# Mutating a minibinder against a carboxypeptidase regulatory-like domain protein

The target was a carboxypeptidase regulatory-like domain-containing protein from Planctomycetota, possibly a single domain of it.

Target sequence: MKLPYVLTSRLATTTLAAIALIGLTGCGSGAGVAPVSGTVTLDGQPLANALVSFYPQEEGKRFSTGTTDASGRYELVYTNDQHGAAIGKHTVKITTATVQGEGGPARPPKEKLPAKYNDESKLIVDVTSGSNDSTNFDLQSK

Starting minibinder, 65 residues: QNFEYDVDEIDEIDDYGYSFLIELKDKKKTIPVKAKSKEALRRAIKAIKEYYPGATLKLYQIPKQ

Predicted starting complex, target first:
């Protein structure tokens, strides 16, 4: 579908013009964003203050984040004014090692989660249109 | 698109907030930072650089949480 059209043929222009116009007018911005929420547990217990990040696999799309509360619940934020995540597949990273602002020059906090949930994550979630309100992560420390 | 900053651009950060994902590209590591001011953000970045000397940092601004 993203292949170049045949140049300069007057007959070919009628068959490809609509595709080219759609490409020019669309900008690809149909910014489908859907709500995403769920819970995070570690070894069966709610995991509070964990940052959940959804990185779209499609380049050029905005990633979304949410921080878990005391019950382990999170809701993704896309912008300051919009909740959710872009529709499509995301790589998910979950980390507890957030650096807080008034910390001294001490090292970053120690990550409590295995690397397979953050720096080495292969967690994939497909964000669909409609509600994604049971997007849960039941993590294990080992 | 996410707002991306280099370390030398901290003074240009808008009022969107001082929460960032900091990518250490040569370590394949991402460190979240929640700061309440530009000065607190600078202190956090300095600490990260001391713990990971020589790392190249990219700062991705995230919404306030």
């Amino acid at each position: 579908m993203k292949l170049p059209y045949v140049l300069t043929s007057r007959l070919a222009t009628t068959t490809l013009a609509a595709i080219a116009l759609i490409g020019l007018t669309g900008c690809g911005s149909g910014a489908g964003v859907a709500p995403v929420s769920g819970t995070v547990t570690l070894d069966g217990q709610p995991l509070a203050n964990a940052l959940v990040s959804f990185y779209p696999q499609e380049e050029g799309k905005r990633f979304s984040t949410g921080t878990t509360d005391a019950s382990g619940r999170y809701e993704l934020v896309y912008t300051n004014d919009q909740h959710g995540a872009a529709i499509g597949k995301h790589t998910v990273k979950i980390t507890t090692a957030t650096v807080q602002g008034e910390g001294g020059p001490a090292r970053p906090p120690k990550e409590k989660l295995p690397a397979k949930y953050n720096d080495e994550s292969k967690l994939i979630v497909d964000v669909t249109s409609g509600s994604n309100d049971s997007t849960n992560f039941d993590l294990q420390s080992k | 698109q996410n707002f991306e900053y280099d370390v030398d651009e901290i003074d240009e950060i808008d009022d969107y907030g001082y929460s960032f994902l900091i990518e250490l590209k040569d370590k394949k590591k991402t460190i979240p930072v929640k700061a309440k001011s530009k000065e607190a953000l600078r202190r956090a970045i300095k600490a990260i650089k001391e713990y990971y000397p020589g790392a190249t940092l990219k700062l991705y601004q995230i919404p306030k949480q």

The target's site combined strand residues, including Leu51, Tyr55, Thr65 and Lys93, with loops carrying Arg62, Phe63, Val77 to Asn80, Ala97 to Pro108, and Asp119. All structures and effects on binding were computed, and none was tested experimentally. Each variant was built on and compared with the best design so far, called the baseline.

## Q1K, A44R and E50D

Predicted affinity fell with Q1K, A44R and E50D. In the binder's helix, Ala44 had only grazed target Val99, whereas Arg44 packed against it and hydrogen-bonded to the target backbone at Gln100, Gly101 and Pro105. However, binder position 1 lost its backbone hydrogen bond to target Arg62, and binder Lys34 lost one to target Gly101. Position 50 made no lasting contact in either form. The losses may have outweighed the gains.

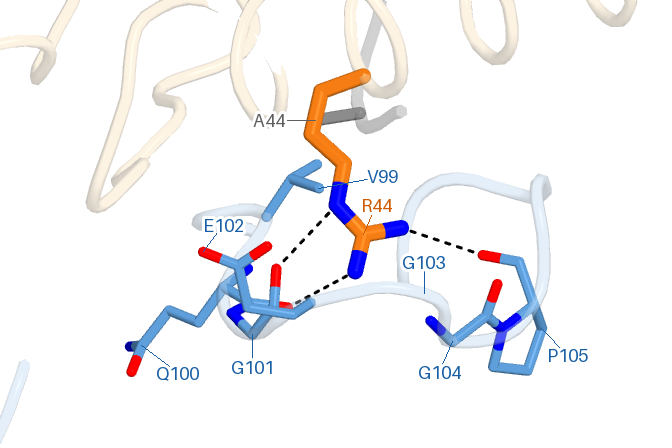
A44R beside target Val99 to Pro105, with the old side chain gray, the new one orange and target residues blue. In every panel, a dashed line is a polar contact in that particular model; the discussion ignores those that don't recur across predictions.

## T30K

T30K was predicted to be roughly neutral and was not kept. On the binder's second strand, Thr30 had made a backbone hydrogen bond to target Asp119. Lys30 instead lay against target Tyr55 but approached the positive charge of target Lys93, so repulsion may have offset the new packing.

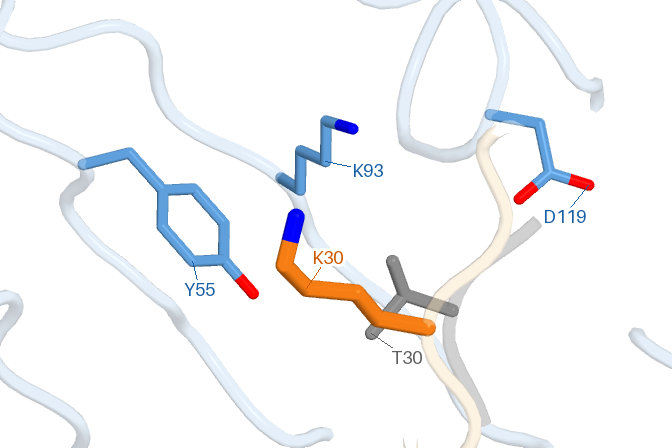
T30K with target Tyr55, Lys93 and Asp119.

## N2Y, K29E and K34E

Together, N2Y, K29E and K34E made little difference to modelled binding, and the baseline stood. Binder Tyr2 gave up asparagine's contacts with target Arg62 and Phe63. Binder Glu29 still rested against target Asp119, although like charges replaced a salt bridge. Binder Glu34 kept the backbone pairing with target Val99 and Gly101 and added packing and a hydrogen bond to Gln100, perhaps compensating.

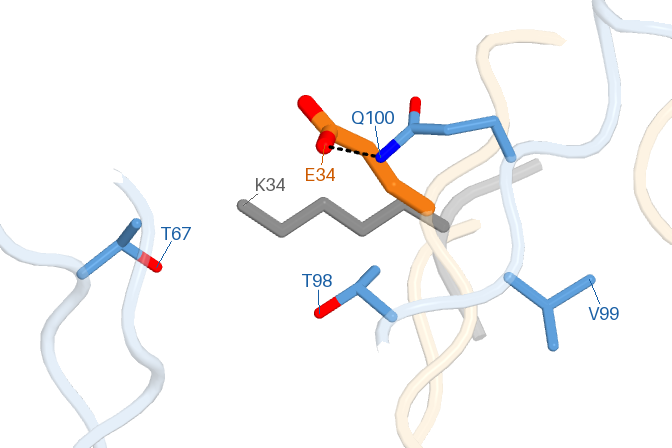
K34E with target Thr67, Thr98, Val99 and Gln100.

## I48T, K64L and Q65P

Computed binding after I48T, K64L and Q65P was weaker. The binder's tail lost the backbone hydrogen bond from position 64 to target Asn80, along with the contacts of Gln65 with target Thr65 and Thr67. In the helix, position 48 lost a glancing contact with target Pro108. Either region could have been responsible.

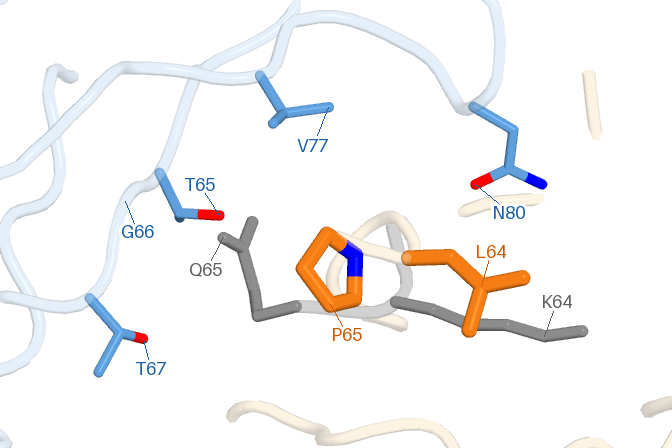
Q65P and K64L with target Thr65, Gly66, Thr67, Val77 and Asn80.

## L21E, K29M and K34R

The predicted change for L21E, K29M and K34R was a large decrease in binding, and the binder could not be placed reliably. Leu21, on its first strand, had lain against target Tyr55 and Phe63, an aromatic surface that would plausibly suit a charged glutamate poorly. The other mutations also altered interface residues, so the cause remained open.

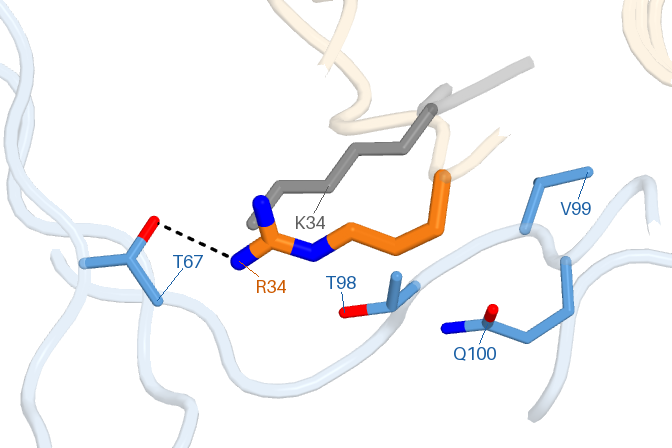
K34R with target Thr67, Thr98, Val99 and Gln100.

## I62L

Predicted affinity improved greatly with I62L, which became the baseline. In the binder's C-terminal loop, Ile62 had contacted target Phe63, while Leu62 reached both Phe63 and Thr65. Leucine branches one carbon farther from the backbone, and that shape probably fitted this surface better. The gain came even though binder Tyr16 lost hydrogen bonds to target Arg62 and Asn80.

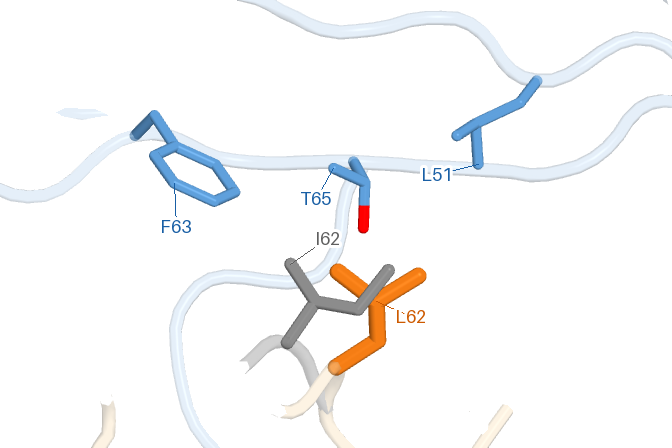
I62L with target Leu51, Phe63 and Thr65.

## N2P, Y16F and A47L

N2P, Y16F and A47L were expected to be neutral as a set and were not adopted. Binder Leu47 packed along target Ala106, Arg107 and Pro108, where alanine had only brushed Ala106. Against this, binder Phe16 made less contact with target Asn80 than tyrosine had, and binder Lys36 lost its salt bridge to target Glu102. Position 2 had no stable contact before or after.

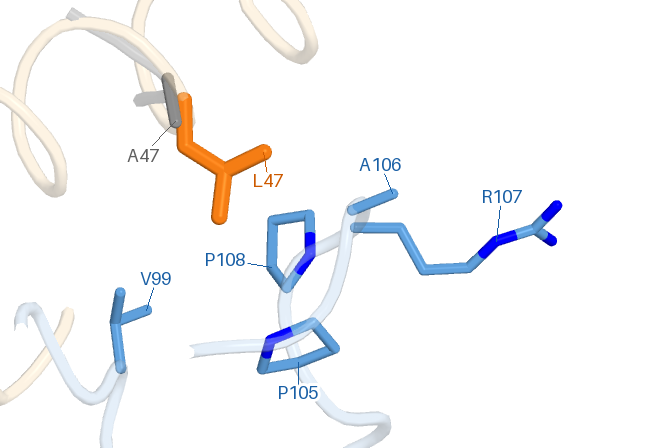
A47L with target Val99 and Pro105 to Pro108.

## Y51E

The Y51E mutation left modelled binding about the same, so the baseline stood. In the binder's helix, Tyr51 had hydrogen-bonded to target Arg107 and rested on Pro108. Glu51 replaced both interactions with a salt bridge to Arg107, apparently an even trade.

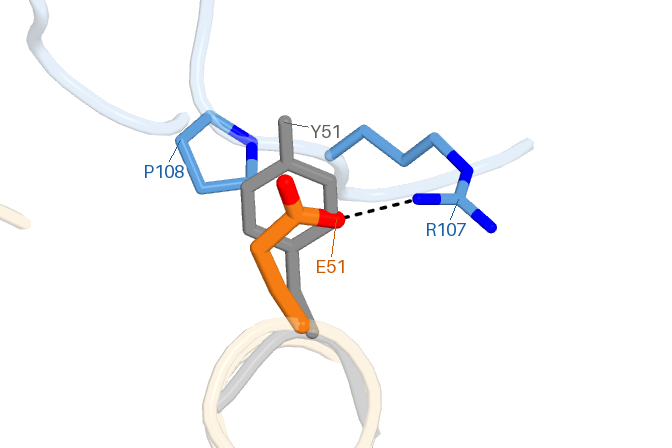
Y51E with target Arg107 and Pro108.

## K29N, A47Y and Y60I

Predicted binding after K29N, A47Y and Y60I was much weaker. Binder Tyr47 gained contacts with target Arg107 and Pro108, and Ile60, on the binder's third strand, still met target Phe63. The shorter Asn29, however, lost the salt bridge and most of the packing with target Asp119. That was a plausible cause, although it was not isolated.

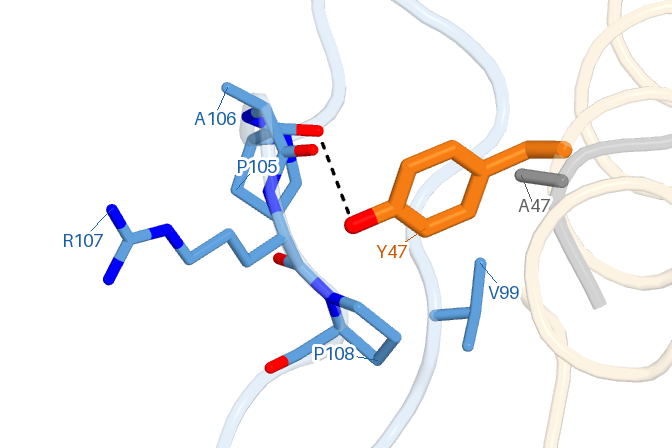
A47Y with target Val99 and Pro105 to Pro108.

## D14E, T30S and Y51E

D14E, T30S and Y51E brought a computed increase in binding, and all three entered the baseline. Binder Ser30 hydrogen-bonded to target Tyr55, which threonine had only skimmed. Binder Glu51 lay against target Pro108, and loop position 14 stayed out of the interface. Because Y51E alone had been neutral, the serine was an appealing explanation, but the gain belonged to the set.

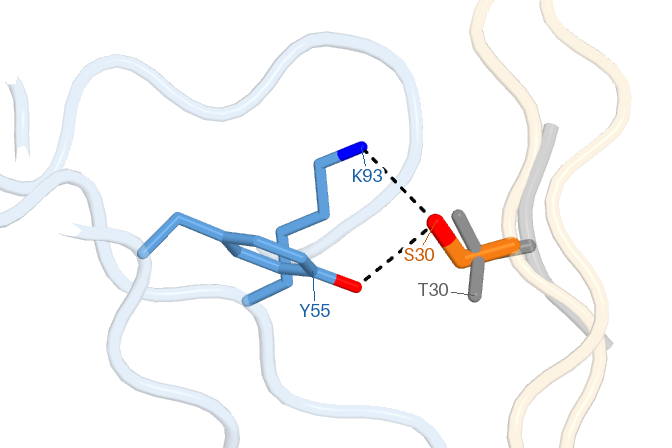
T30S with target Tyr55 and Lys93.

## N2P

Predicted affinity declined with N2P alone. Neither Asn2 nor Pro2, in the binder's N-terminal loop, held a lasting contact with the target, so the contacts did not explain the result.

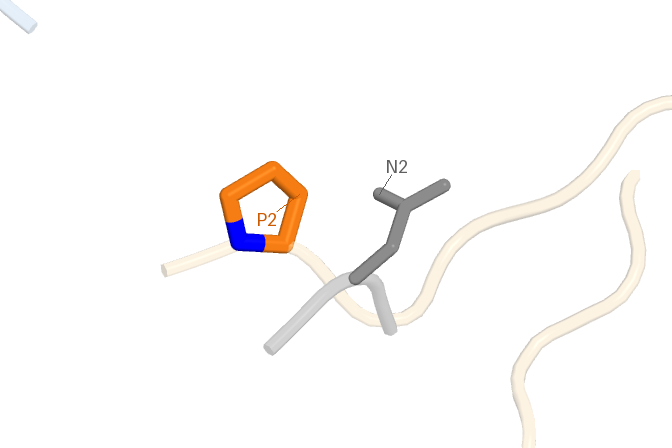
N2P with the old binder laid onto the new pose and no target residue near enough to draw.

## K29Y

K29Y was predicted to be strongly detrimental. Binder Lys29 had packed against target Asp119 and formed a salt bridge with it, whereas Tyr29 lay on target Thr95, and contacts shifted elsewhere. Since glutamate had been tolerated here in combination, retaining a flexible side chain against Asp119 may have mattered more than charge alone.

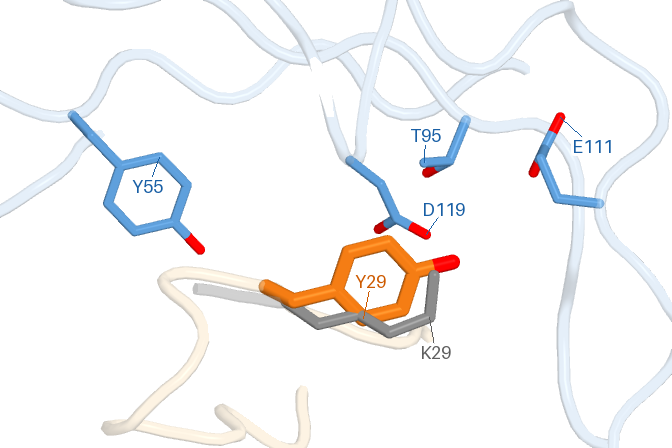
K29Y with target Tyr55, Thr95, Glu111 and Asp119, the old binder laid onto the new pose.

## E12D, V33I and A47L

The combination of E12D, V33I and A47L helped modelled binding and became the baseline. Binder Leu47 kept alanine's contact with target Ala106 and extended to Pro108, a suitable nonpolar partner. Binder Asn2 also regained target Arg62 and Phe63. Position 12 remained outside the interface, and position 33 remained marginal. The leucine probably contributed, and N2P might have masked its benefit earlier, but A47L was never tried alone.

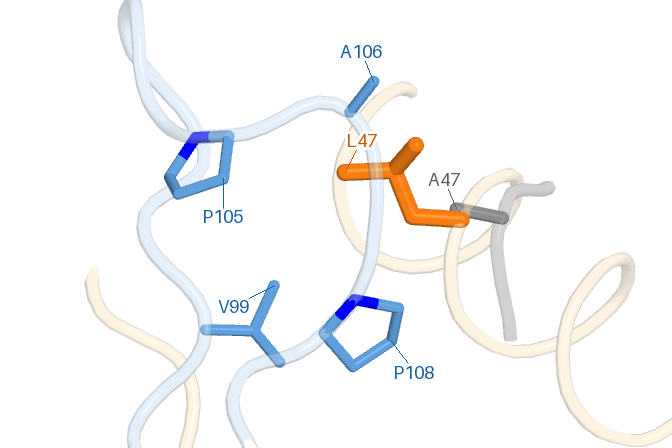
A47L with target Val99, Pro105, Ala106 and Pro108.

## E23N, K34R and I48T

Computed binding after E23N, K34R and I48T was far weaker. On the binder's first strand, Asn23 lost glutamate's hydrogen bond and packing with target Tyr55. The smaller, more polar Thr48 lost isoleucine's contact with target Val99. Binder Arg34 preserved lysine's contacts, making the other two mutations the likelier causes.

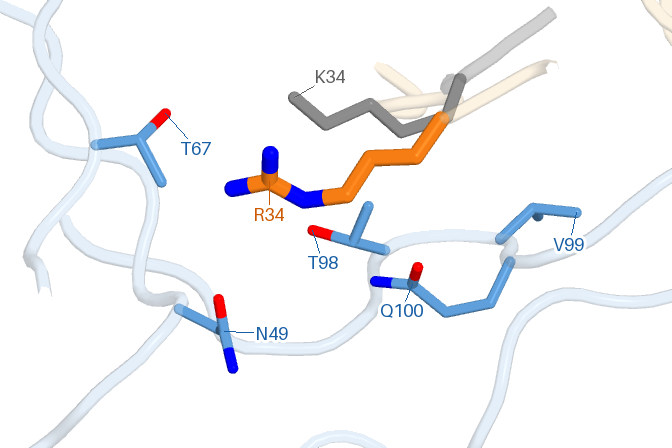
K34R with target Asn49, Thr67 and Thr98 to Gln100.

## L62F

L62F produced a large predicted decrease in binding. Binder Leu62 had been nestled against target Leu51 and Phe63, but Phe62 met target Val77 instead. Binder Asn2 also let go of target Arg62 and Phe63. The ring was probably too bulky for the space that leucine occupied.

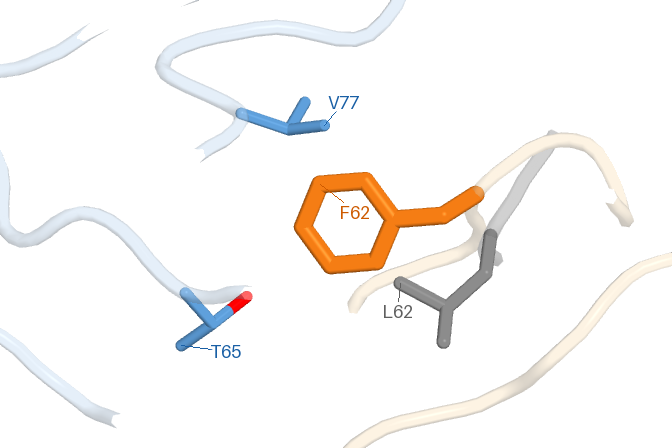
L62F with target Thr65 and Val77, the old binder laid onto the new pose.

## E23F, A40S and I48Y

Predicted affinity dropped sharply with E23F, A40S and I48Y, and no trustworthy bound arrangement emerged. In the baseline, binder Glu23 had bonded to target Tyr55, Ala40 had sat against target Gly101 and Glu102, and Ile48 had met target Val99. A lost hydrogen bond or crowding along the helix could have contributed, but neither could be confirmed.

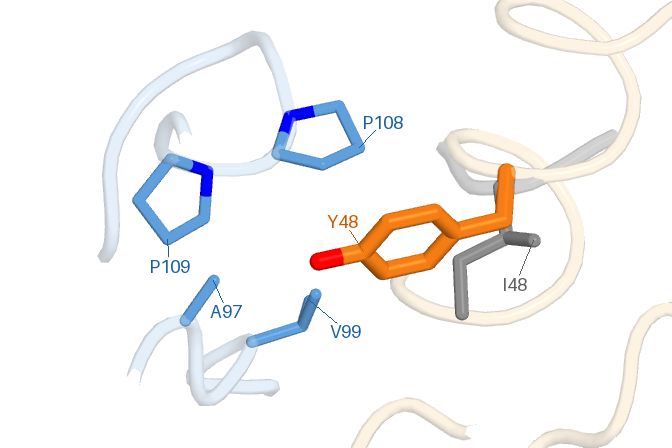
I48Y with target Ala97, Val99, Pro108 and Pro109, the variant laid onto the earlier design's pose.

## I31V, E51L and Q65V

I31V, E51L and Q65V were expected to be highly detrimental together. Binder Leu51 lost glutamate's salt bridge with target Arg107 and its packing against Pro108. Positions 31 and 65 had made only faint contacts. Tyrosine and glutamate could both offer Arg107 a polar partner, so leucine's inability to do so may have mattered.

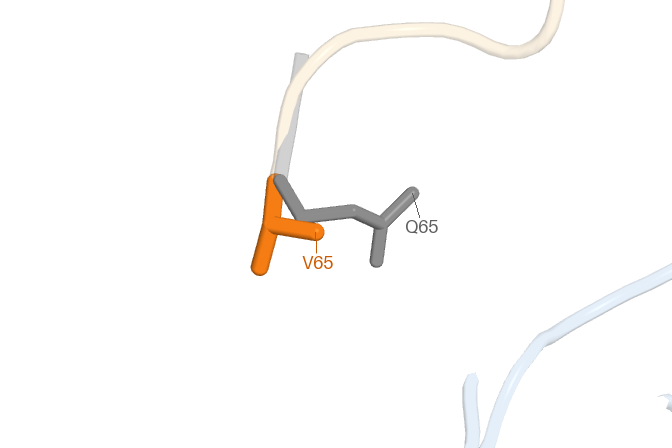
Q65V with the old binder laid onto the new pose and no target residue near enough to draw.

## K34N

The K34N mutation hurt modelled binding. On the binder's second strand, Asn34 kept the backbone pairing with target Val99 and Gly101 and the contact with Thr98, but no longer packed against Gln100. Lysine, glutamate and arginine had each been able to reach that residue, suggesting that asparagine was too short.

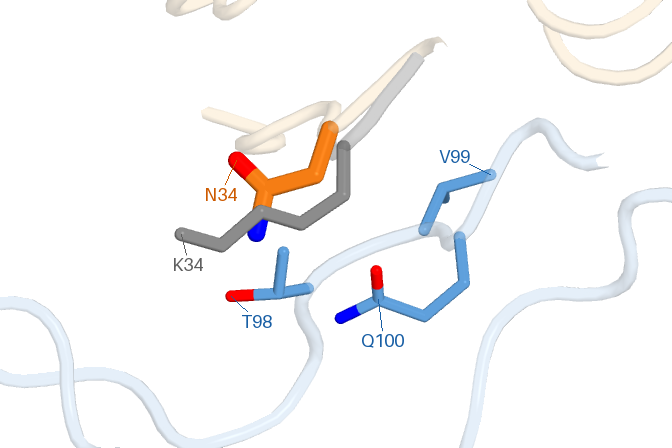
K34N with target Thr98, Val99 and Gln100.

## The final design

The best design carried E12D, D14E, T30S, V33I, A47L, Y51E and I62L. It was predicted to bind far better than the starting design, and its interface was modelled with confidence.

Final sequence: QNFEYDVDEIDDIEDYGYSFLIELKDKKKSIPIKAKSKEALRRAIKLIKEEYPGATLKLYQLPKQ

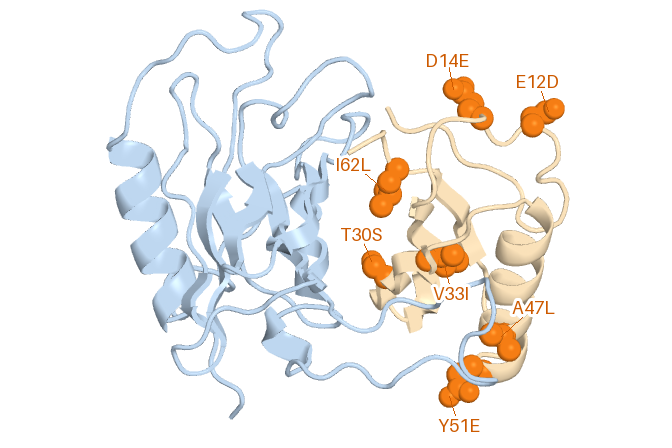
The final complex, with the target pale blue, the binder pale orange and side chains that differ from the start as orange spheres.

## What this target wanted from a binder

The clearest predicted preferences came from single mutations. Binder position 62 favored leucine, lying against target Leu51 and Phe63, over isoleucine or phenylalanine. Position 29 favored lysine over tyrosine beside target Asp119. Position 34 favored lysine over the shorter asparagine, on a strand whose backbone paired with target Val99 and Gly101.

Less directly, combined mutations favored the hydrogen-bonding binder residues Glu23 and Ser30 near target Tyr55, and nonpolar Leu21 against target Phe63. Along the binder's helix, they favored aliphatic Leu47 and Ile48 against target Ala106, Pro108 and Val99, with a polar partner for target Arg107 at position 51.

The predictions argued against proline at binder position 2 and the aromatic rings tried at 29 and 62. More tentatively, they disfavored a charge at 21, threonine or tyrosine at 48, and leucine at 51.